Nanobody design against a NUMOD4 domain-containing protein from Caudoviricetes

Target sequence: MVSEQEEWVVVAEYPNYAVSNHGRVINTQYNRELTPRPNDKGYLRVTLCHEGKCREFYIHKLVAFCFFDFPLEDQVVHYDGDTTNNTVSNLYLRKRVRQVTTARPLEGSETQEFNRQWGKKVRIVETGEVFRTVRDCASYINGDYSSIYAVLRGHRDSHRGFTYEYH

Starting nanobody, numbered sequentially: QVQLVESGGGLVQAGGSLRLSCAASGSISDFYFMGWYRQAPGKQREVVATSNEGITPYYADSVKGRFTISRDNDKNTVDLQMNNLKPEDTADYYCRAMIFLDDDDYDDYWGQGTQVTVSS

Here is the predicted structure of the unmutated complex.
Amino acid sequence: MVSEQEEWVVVAEYPNYAVSNHGRVINTQYNRELTPRPNDKGYLRVTLCHEGKCREFYIHKLVAFCFFDFPLEDQVVHYDGDTTNNTVSNLYLRKRVRQVTTARPLEGSETQEFNRQWGKKVRIVETGEVFRTVRDCASYINGDYSSIYAVLRGHRDSHRGFTYEYH
Amino acid sequence: QVQLVESGGGLVQAGGSLRLSCAASGSISDFYFMGWYRQAPGKQREVVATSNEGITPYYADSVKGRFTISRDNDKNTVDLQMNNLKPEDTADYYCRAMIFLDDDDYDDYWGQGTQVTVSS
């Protein structure tokens, strides 16, 4: 049997919590694993608290956010159809069926709402344009989203003549 | 509204083959996820194979290399070719379709099942 090495990512804006590529969530201050609560469709939830404010998050979305970067416009789907299986390899992103949107930069009010709810967006440094996801940015510039991630992680200087940063 | 009808089950000797077929009827406009599941007596239902638009099919480890799922969107069908069958493959086989509604919700459709019995 082959096991994937467990990797942990601290949840942005909730720095006392980390999520793993196996779908586990821990409180890093006390090194305690949170017990997920399922909804009626089996989607698992946890409550994260920071500075007295608490919010409920679905684990599949936390895993996707931490391991796929900013997938908030996209829908996170379970590859085997088991909504309790939140390993990274069992998750993928798809465009939402009922939303007819082309990739476009976010406007100011949309940017504030996005930041409050789901975390960071990506910005093209040279133009100031902000996108909900790296995939939307890649589509907009007719580029490759993996190359944009490489720029964001510092492994590449530019892609398609642009540089990128998290907004 | 959506009905799934399985066919092709039966009795087969170990090492044999069967082809299951799932025909969808009714008003289906947005099938995204379709798959085959099975349930042996006294066991929980388990995924066998799934067909997702635009990605490689999923197969449970126990059936990889022996089973092949195929989808025909024009005929609105999904089939499961089962080769080199083993007694452990004996189960009720169910077709499933999921239409994802939101990040935490879906409509779920199941067929009535078709019995596969593999004798040694």

All structures and binding outcomes here are computer predictions, not measurements.

1. Problem: Binder Tyr32 grazes target Arg94, while binder Asp104 packs against target Tyr43 and Tyr58 and hydrogen-bonds to that Tyr58 and, through its backbone, Asn39. What do Y32E and D104P do together? Solution: The variant ranks far worse. Glu32 forms a salt bridge with Arg94, but Pro104 keeps only the packing, and binder Asp103 loses its backbone bond to target His60. Proline, rigid and lacking an amide hydrogen, may disrupt this CDR3 loop.

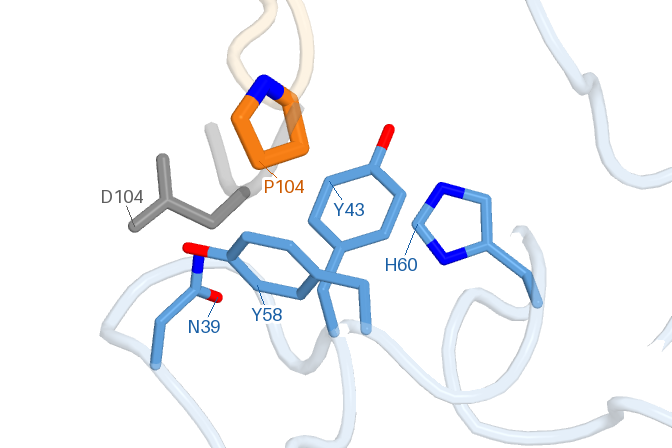
D104P near target Asn39, Tyr43, Tyr58 and His60, with old side chain gray, new orange and target residues blue. Each close-up shows one of several predicted models, with close polar atoms joined by dashes; the text counts only contacts that most of the models share.

2. Problem: How does D104T alone fare, at the same position against the target's two tyrosines? Solution: It ranks better and becomes the parent. Thr104 keeps the packing and the backbone bond to target Asn39. The hydrogen bond to target Tyr58 goes, so it seems dispensable; the contacts do not explain the gain.

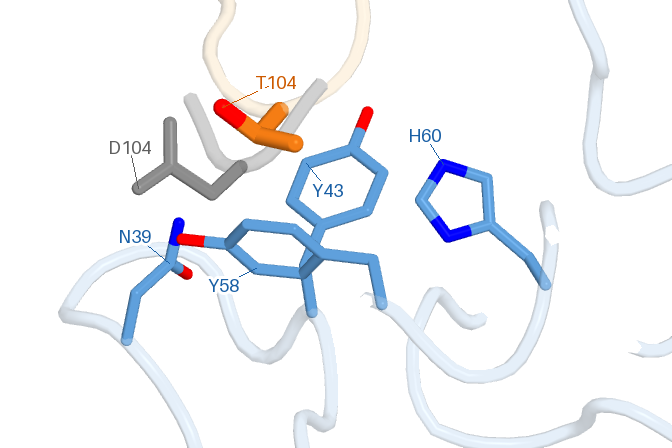
D104T beside target Asn39, Tyr43, Tyr58 and His60.

3. Problem: The binder's own Tyr58, in CDR2, rests on target Tyr79 and Asp80. What follows from Y58N? Solution: Binding is less likely, by the model. Asn58 reaches only Tyr79, and binder Thr50 loses its hold on both residues as the pose shifts. The smaller side chain probably covers this loop too poorly.

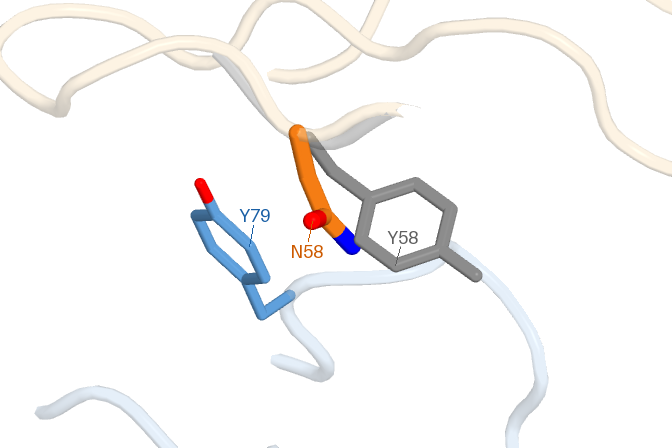
Y58N beside target Tyr79.

4. Problem: Binder Arg96 hydrogen-bonds to the backbone of target Gly81, Tyr58 covers target Tyr79 and Asp80, and Gly26 and Tyr109 have no stable contacts. What about G26E, Y58G, R96Y and Y109W? Solution: This variant ranks far worse. None of the new residues engages the target, and binder Tyr37 and Thr50 lose their bonds to the Tyr79–Asp80 backbone. The mutations at 58 and 96 are the likeliest causes.

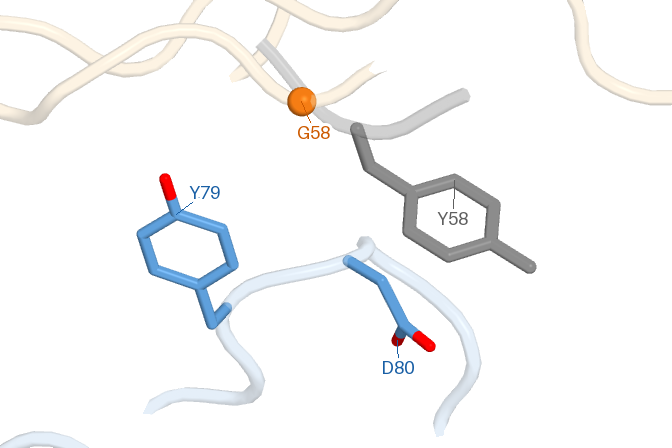
Y58G with target Tyr79 and Asp80.

5. Problem: Binder Ser27 has no lasting contact, Phe31 touches target Trp118, Thr104 lies against target Asn39, Tyr43 and Tyr58, and Tyr106 packs on target Lys41 and Tyr43, bonding twice to Lys41. How do S27Y, F31D, T104N and Y106K fare? Solution: The model finds binding far less likely. Asp31 contacts target Arg94 and Val97 instead, and Asn104 regains the bond to target Tyr58. Lys106 loses one bond to Lys41 and brings like charges together, a plausible but unisolated cost.

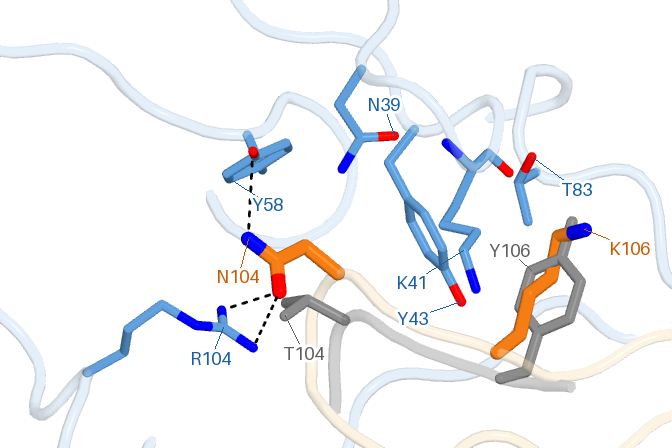
T104N and Y106K among target Asn39, Lys41, Tyr43, Tyr58 and Thr83.

6. Problem: Binder Gly26 is uninvolved, and binder Tyr58 lies on target Tyr79 and Asp80. What comes of G26N with Y58F? Solution: The ranking is about unchanged, and the parent stays. Asn26 adds no contact, while Phe58 packs on both residues, suggesting that the ring matters more than its hydroxyl.

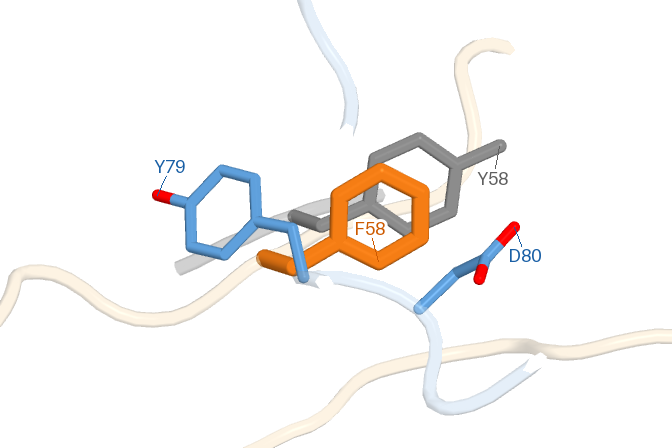
Y58F against target Tyr79 and Asp80.

7. Problem: Binder Phe100 touches target Gln75 and Val77; binder Asp103 forms salt bridges with target Lys61 and Arg96 and a backbone bond to His60. What happens with F100H and D103L? Solution: The pair ranks far worse, and the model cannot place the binder reliably. Leucine cannot make salt bridges, a likely cause, though His100 may contribute.

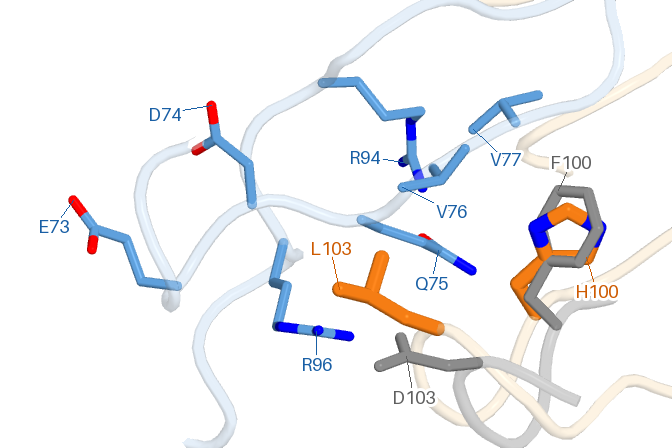
F100H and D103L laid onto the parent's pose, near target Gln75, Val77, Arg94 and Arg96.

8. Problem: Binder Ile28 and Ser29, in CDR1, have no stable target contacts. Do I28L and S29L matter? Solution: Predicted binding hardly moves, so the parent is kept. Neither leucine engages the target, which probably explains the tolerance.

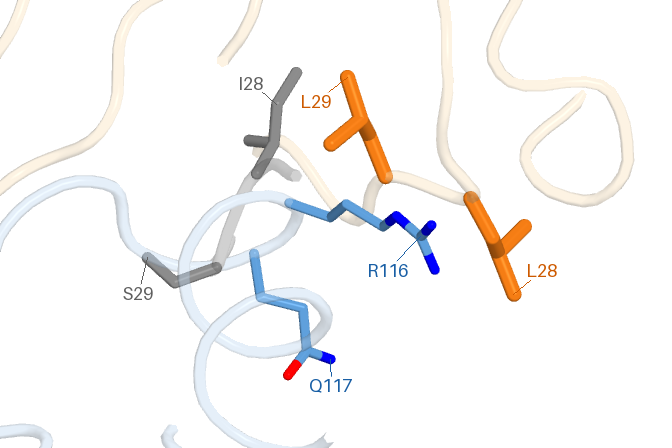
I28L and S29L with target Arg116 and Gln117.

9. Problem: Binder Asn52 brushes target Val77 and Tyr79, while Ser29 stays clear. What is the effect of S29E and N52L? Solution: The variant ranks worse. Glu29 finds no partner, Leu52 packs on Tyr79, and binder Phe100 slips off target Gln75. Position 52 may prefer a polar group, since asparagine there bonds to target Tyr92 in the starting design.

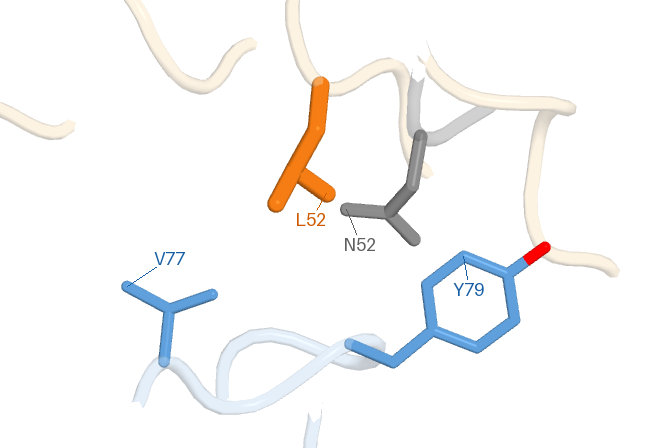
N52L beside target Val77 and Tyr79.

10. Problem: Binder Tyr32 skims target Arg94, and Phe100 sits on target Gln75 and Val77. How do Y32D and F100Y compare with the parent? Solution: Binding is more likely, by the model, and both are carried forward. Asp32 forms a salt bridge with Arg94, and Tyr100 extends its packing to that arginine. Either could help; Glu32 makes the same bridge in variant 1, so the bridge alone guarantees nothing.

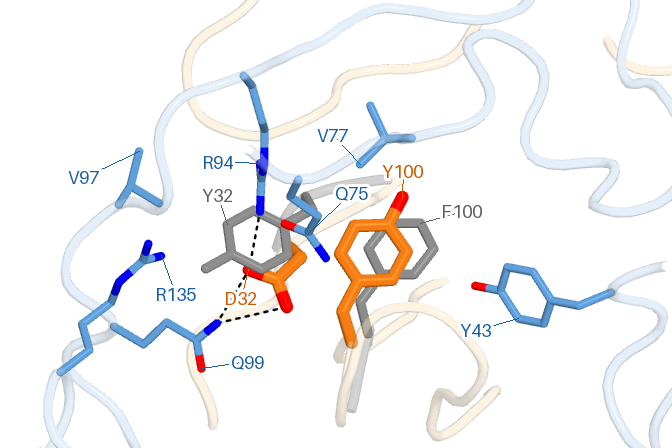
Y32D and F100Y near target Gln75, Val77 and Arg94.

11. Problem: Binder Asp30 has no stable contact, Ile55 packs on target Tyr79 and Tyr92, Arg96 bonds to target Gly81, and Tyr106 engages target Lys41 and Tyr43. What do D30R, I55V, R96Q and Y106W bring? Solution: They rank far worse. Arg30 adds no contact, Val55 no longer reaches Tyr79, Gln96 loses Gly81, and Trp106 drops one bond to Lys41. Binder Tyr37 also releases target Asp80, as in variant 4, hinting that binder Arg96 supports it.

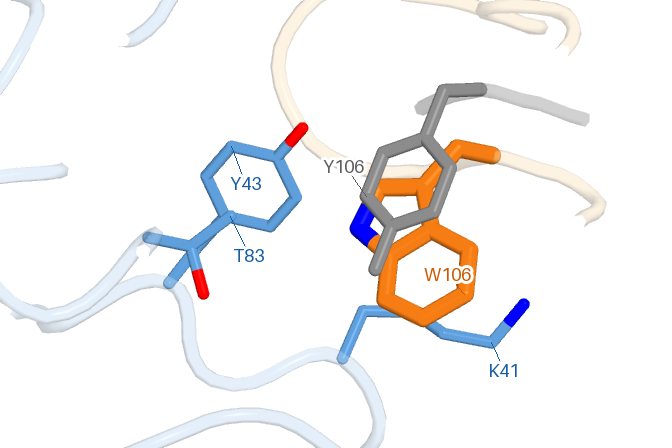
Y106W with target Lys41, Tyr43 and Thr83.

12. Problem: Binder Arg96 holds the backbone of target Gly81, and binder Asp103 pairs with target Lys61 and Arg96. Where do R96L and D103S lead? Solution: By the model, this variant is far less likely to bind. Leu96 makes no stable contact, and Ser103 retains only the backbone bond to target His60. The lost salt bridges, the lost Gly81 bond or both could be responsible.

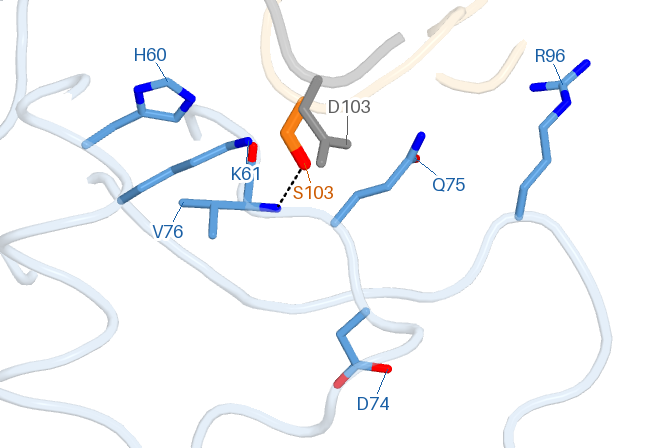
D103S near target His60, Lys61 and Arg96.

13. Problem: Binder Phe33 packs on target Asp80 and Gly81, Thr56 and Asp102 graze target Tyr79 and Gln75 respectively, and Ile99 has no lasting contact. What results from F33L, T56S, I99R and D102S? Solution: The variant ranks better and becomes the parent. Ser56 and Ser102 make backbone hydrogen bonds to Tyr79 and Gln75, and binder Tyr106 gains target Thr83. Leu33 only brushes the target, and Arg99 stays clear. Small serines may let the backbone settle, but no single mutation can be credited.

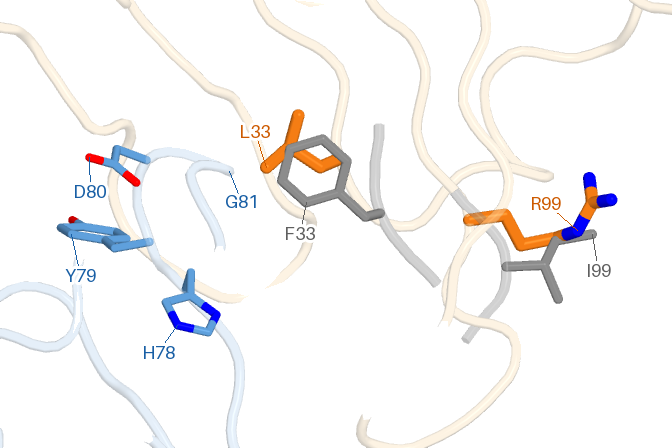
F33L and I99R with target His78, Tyr79, Asp80 and Gly81.

14. Problem: Binder Asp105 forms a salt bridge with target Lys41. What does D105W do? Solution: It ranks about level with the parent and is not kept. Trp105 packs on target Asp40 and Lys41, apparently making up for the lost charge pair.

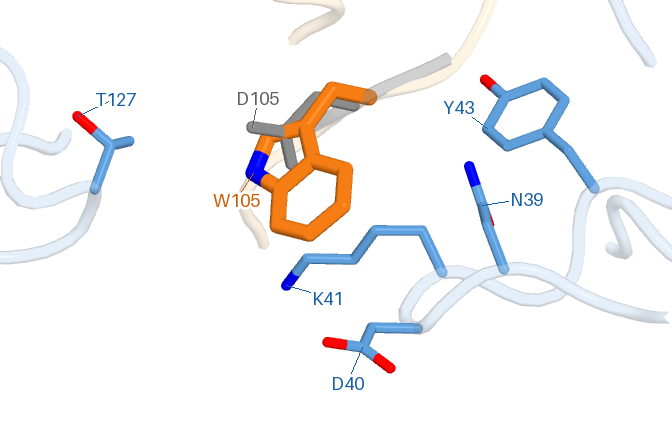
D105W beside target Asn39, Asp40, Lys41 and Tyr43.

15. Problem: Binder Ser56 bonds to target Tyr79, which Pro57 grazes; Ser102 bonds to target Gln75; and Tyr106 spans target Lys41, Tyr43 and Thr83. How do S56N, P57T, S102T and Y106Q fare? Solution: Modelled binding is far less likely. Thr102 keeps its bond, but Asn56 merely packs on Tyr79, and binder Thr57 and Ile55 lose touch with it. Gln106 contacts only Tyr43. Weakening two patches at once may explain the drop.

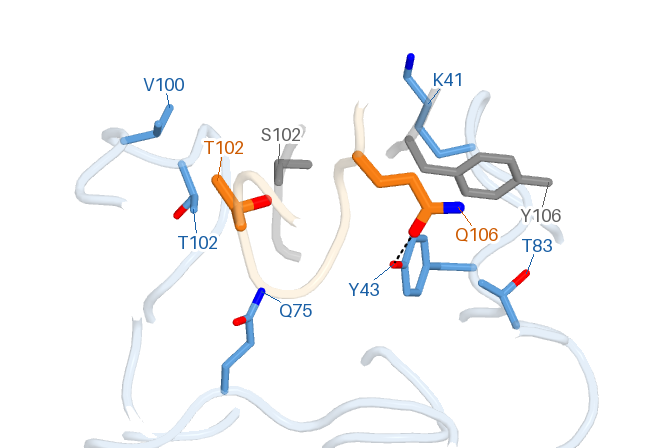
S102T and Y106Q with target Lys41, Tyr43, Gln75 and Thr83.

16. Problem: Binder Asn52 now bonds to target Tyr92, Tyr58 covers target Tyr79 and Asp80, Ser102 bonds to target Gln75, and Asp105 pairs with target Lys41. What about N52S, Y58S, S102M and D105L? Solution: The variant ranks far worse, with no trustworthy pose to inspect. Losing the ring at 58 is a suspect, given variant 3, but any of the four may contribute.

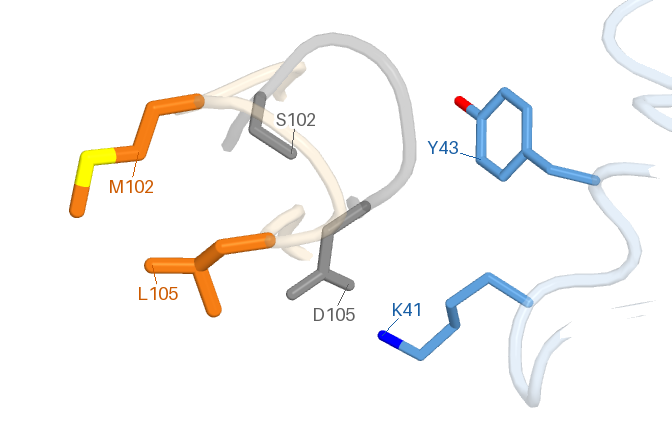
S102M and D105L laid onto the parent's pose, with target Lys41 and Tyr43.

The best design is variant 13, carrying Y32D, F33L, T56S, I99R, F100Y, D102S and D104T. It ranks far better than the start, with a confidently predicted interface.

Final sequence: QVQLVESGGGLVQAGGSLRLSCAASGSISDFDLMGWYRQAPGKQREVVATSNEGISPYYADSVKGRFTISRDNDKNTVDLQMNNLKPEDTADYYCRAMRYLSDTDYDDYWGQGTQVTVSS

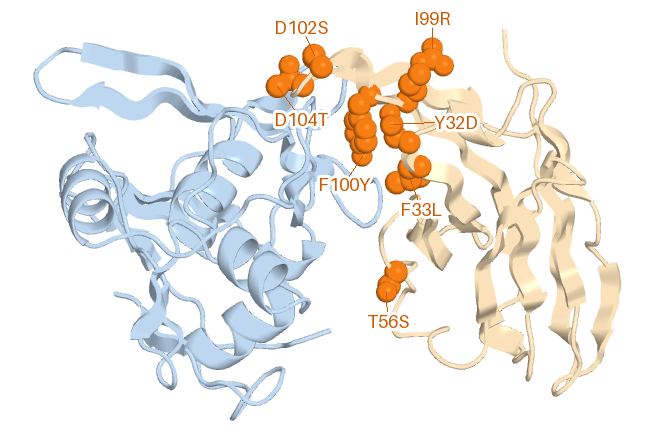
The final complex, target pale blue and binder pale orange, with mutated side chains as orange spheres.

For this target, the predictions favor an aromatic ring at binder position 58 over the target's Tyr79–Asp80–Gly81 loop, with binder Tyr37, Thr50 and Arg96 bonding to that loop's backbone and Asn52 and Ile55 meeting target Tyr92. In CDR3 they favor Asp103 against target Lys61 and Arg96, threonine at 104 against the target's two tyrosines, and Tyr106 along target Lys41 and Tyr43. Binder Asp32 and Tyr100 around target Arg94, and serines at 56 and 102, are favored as parts of combinations. Position 105 accepts either a salt bridge or tryptophan packing.

The predictions argue against shrinking binder Tyr58 and, with less certainty because other mutations come along, against proline at 104, leucine at 52, or replacing binder Arg96, Asp103 or Tyr106.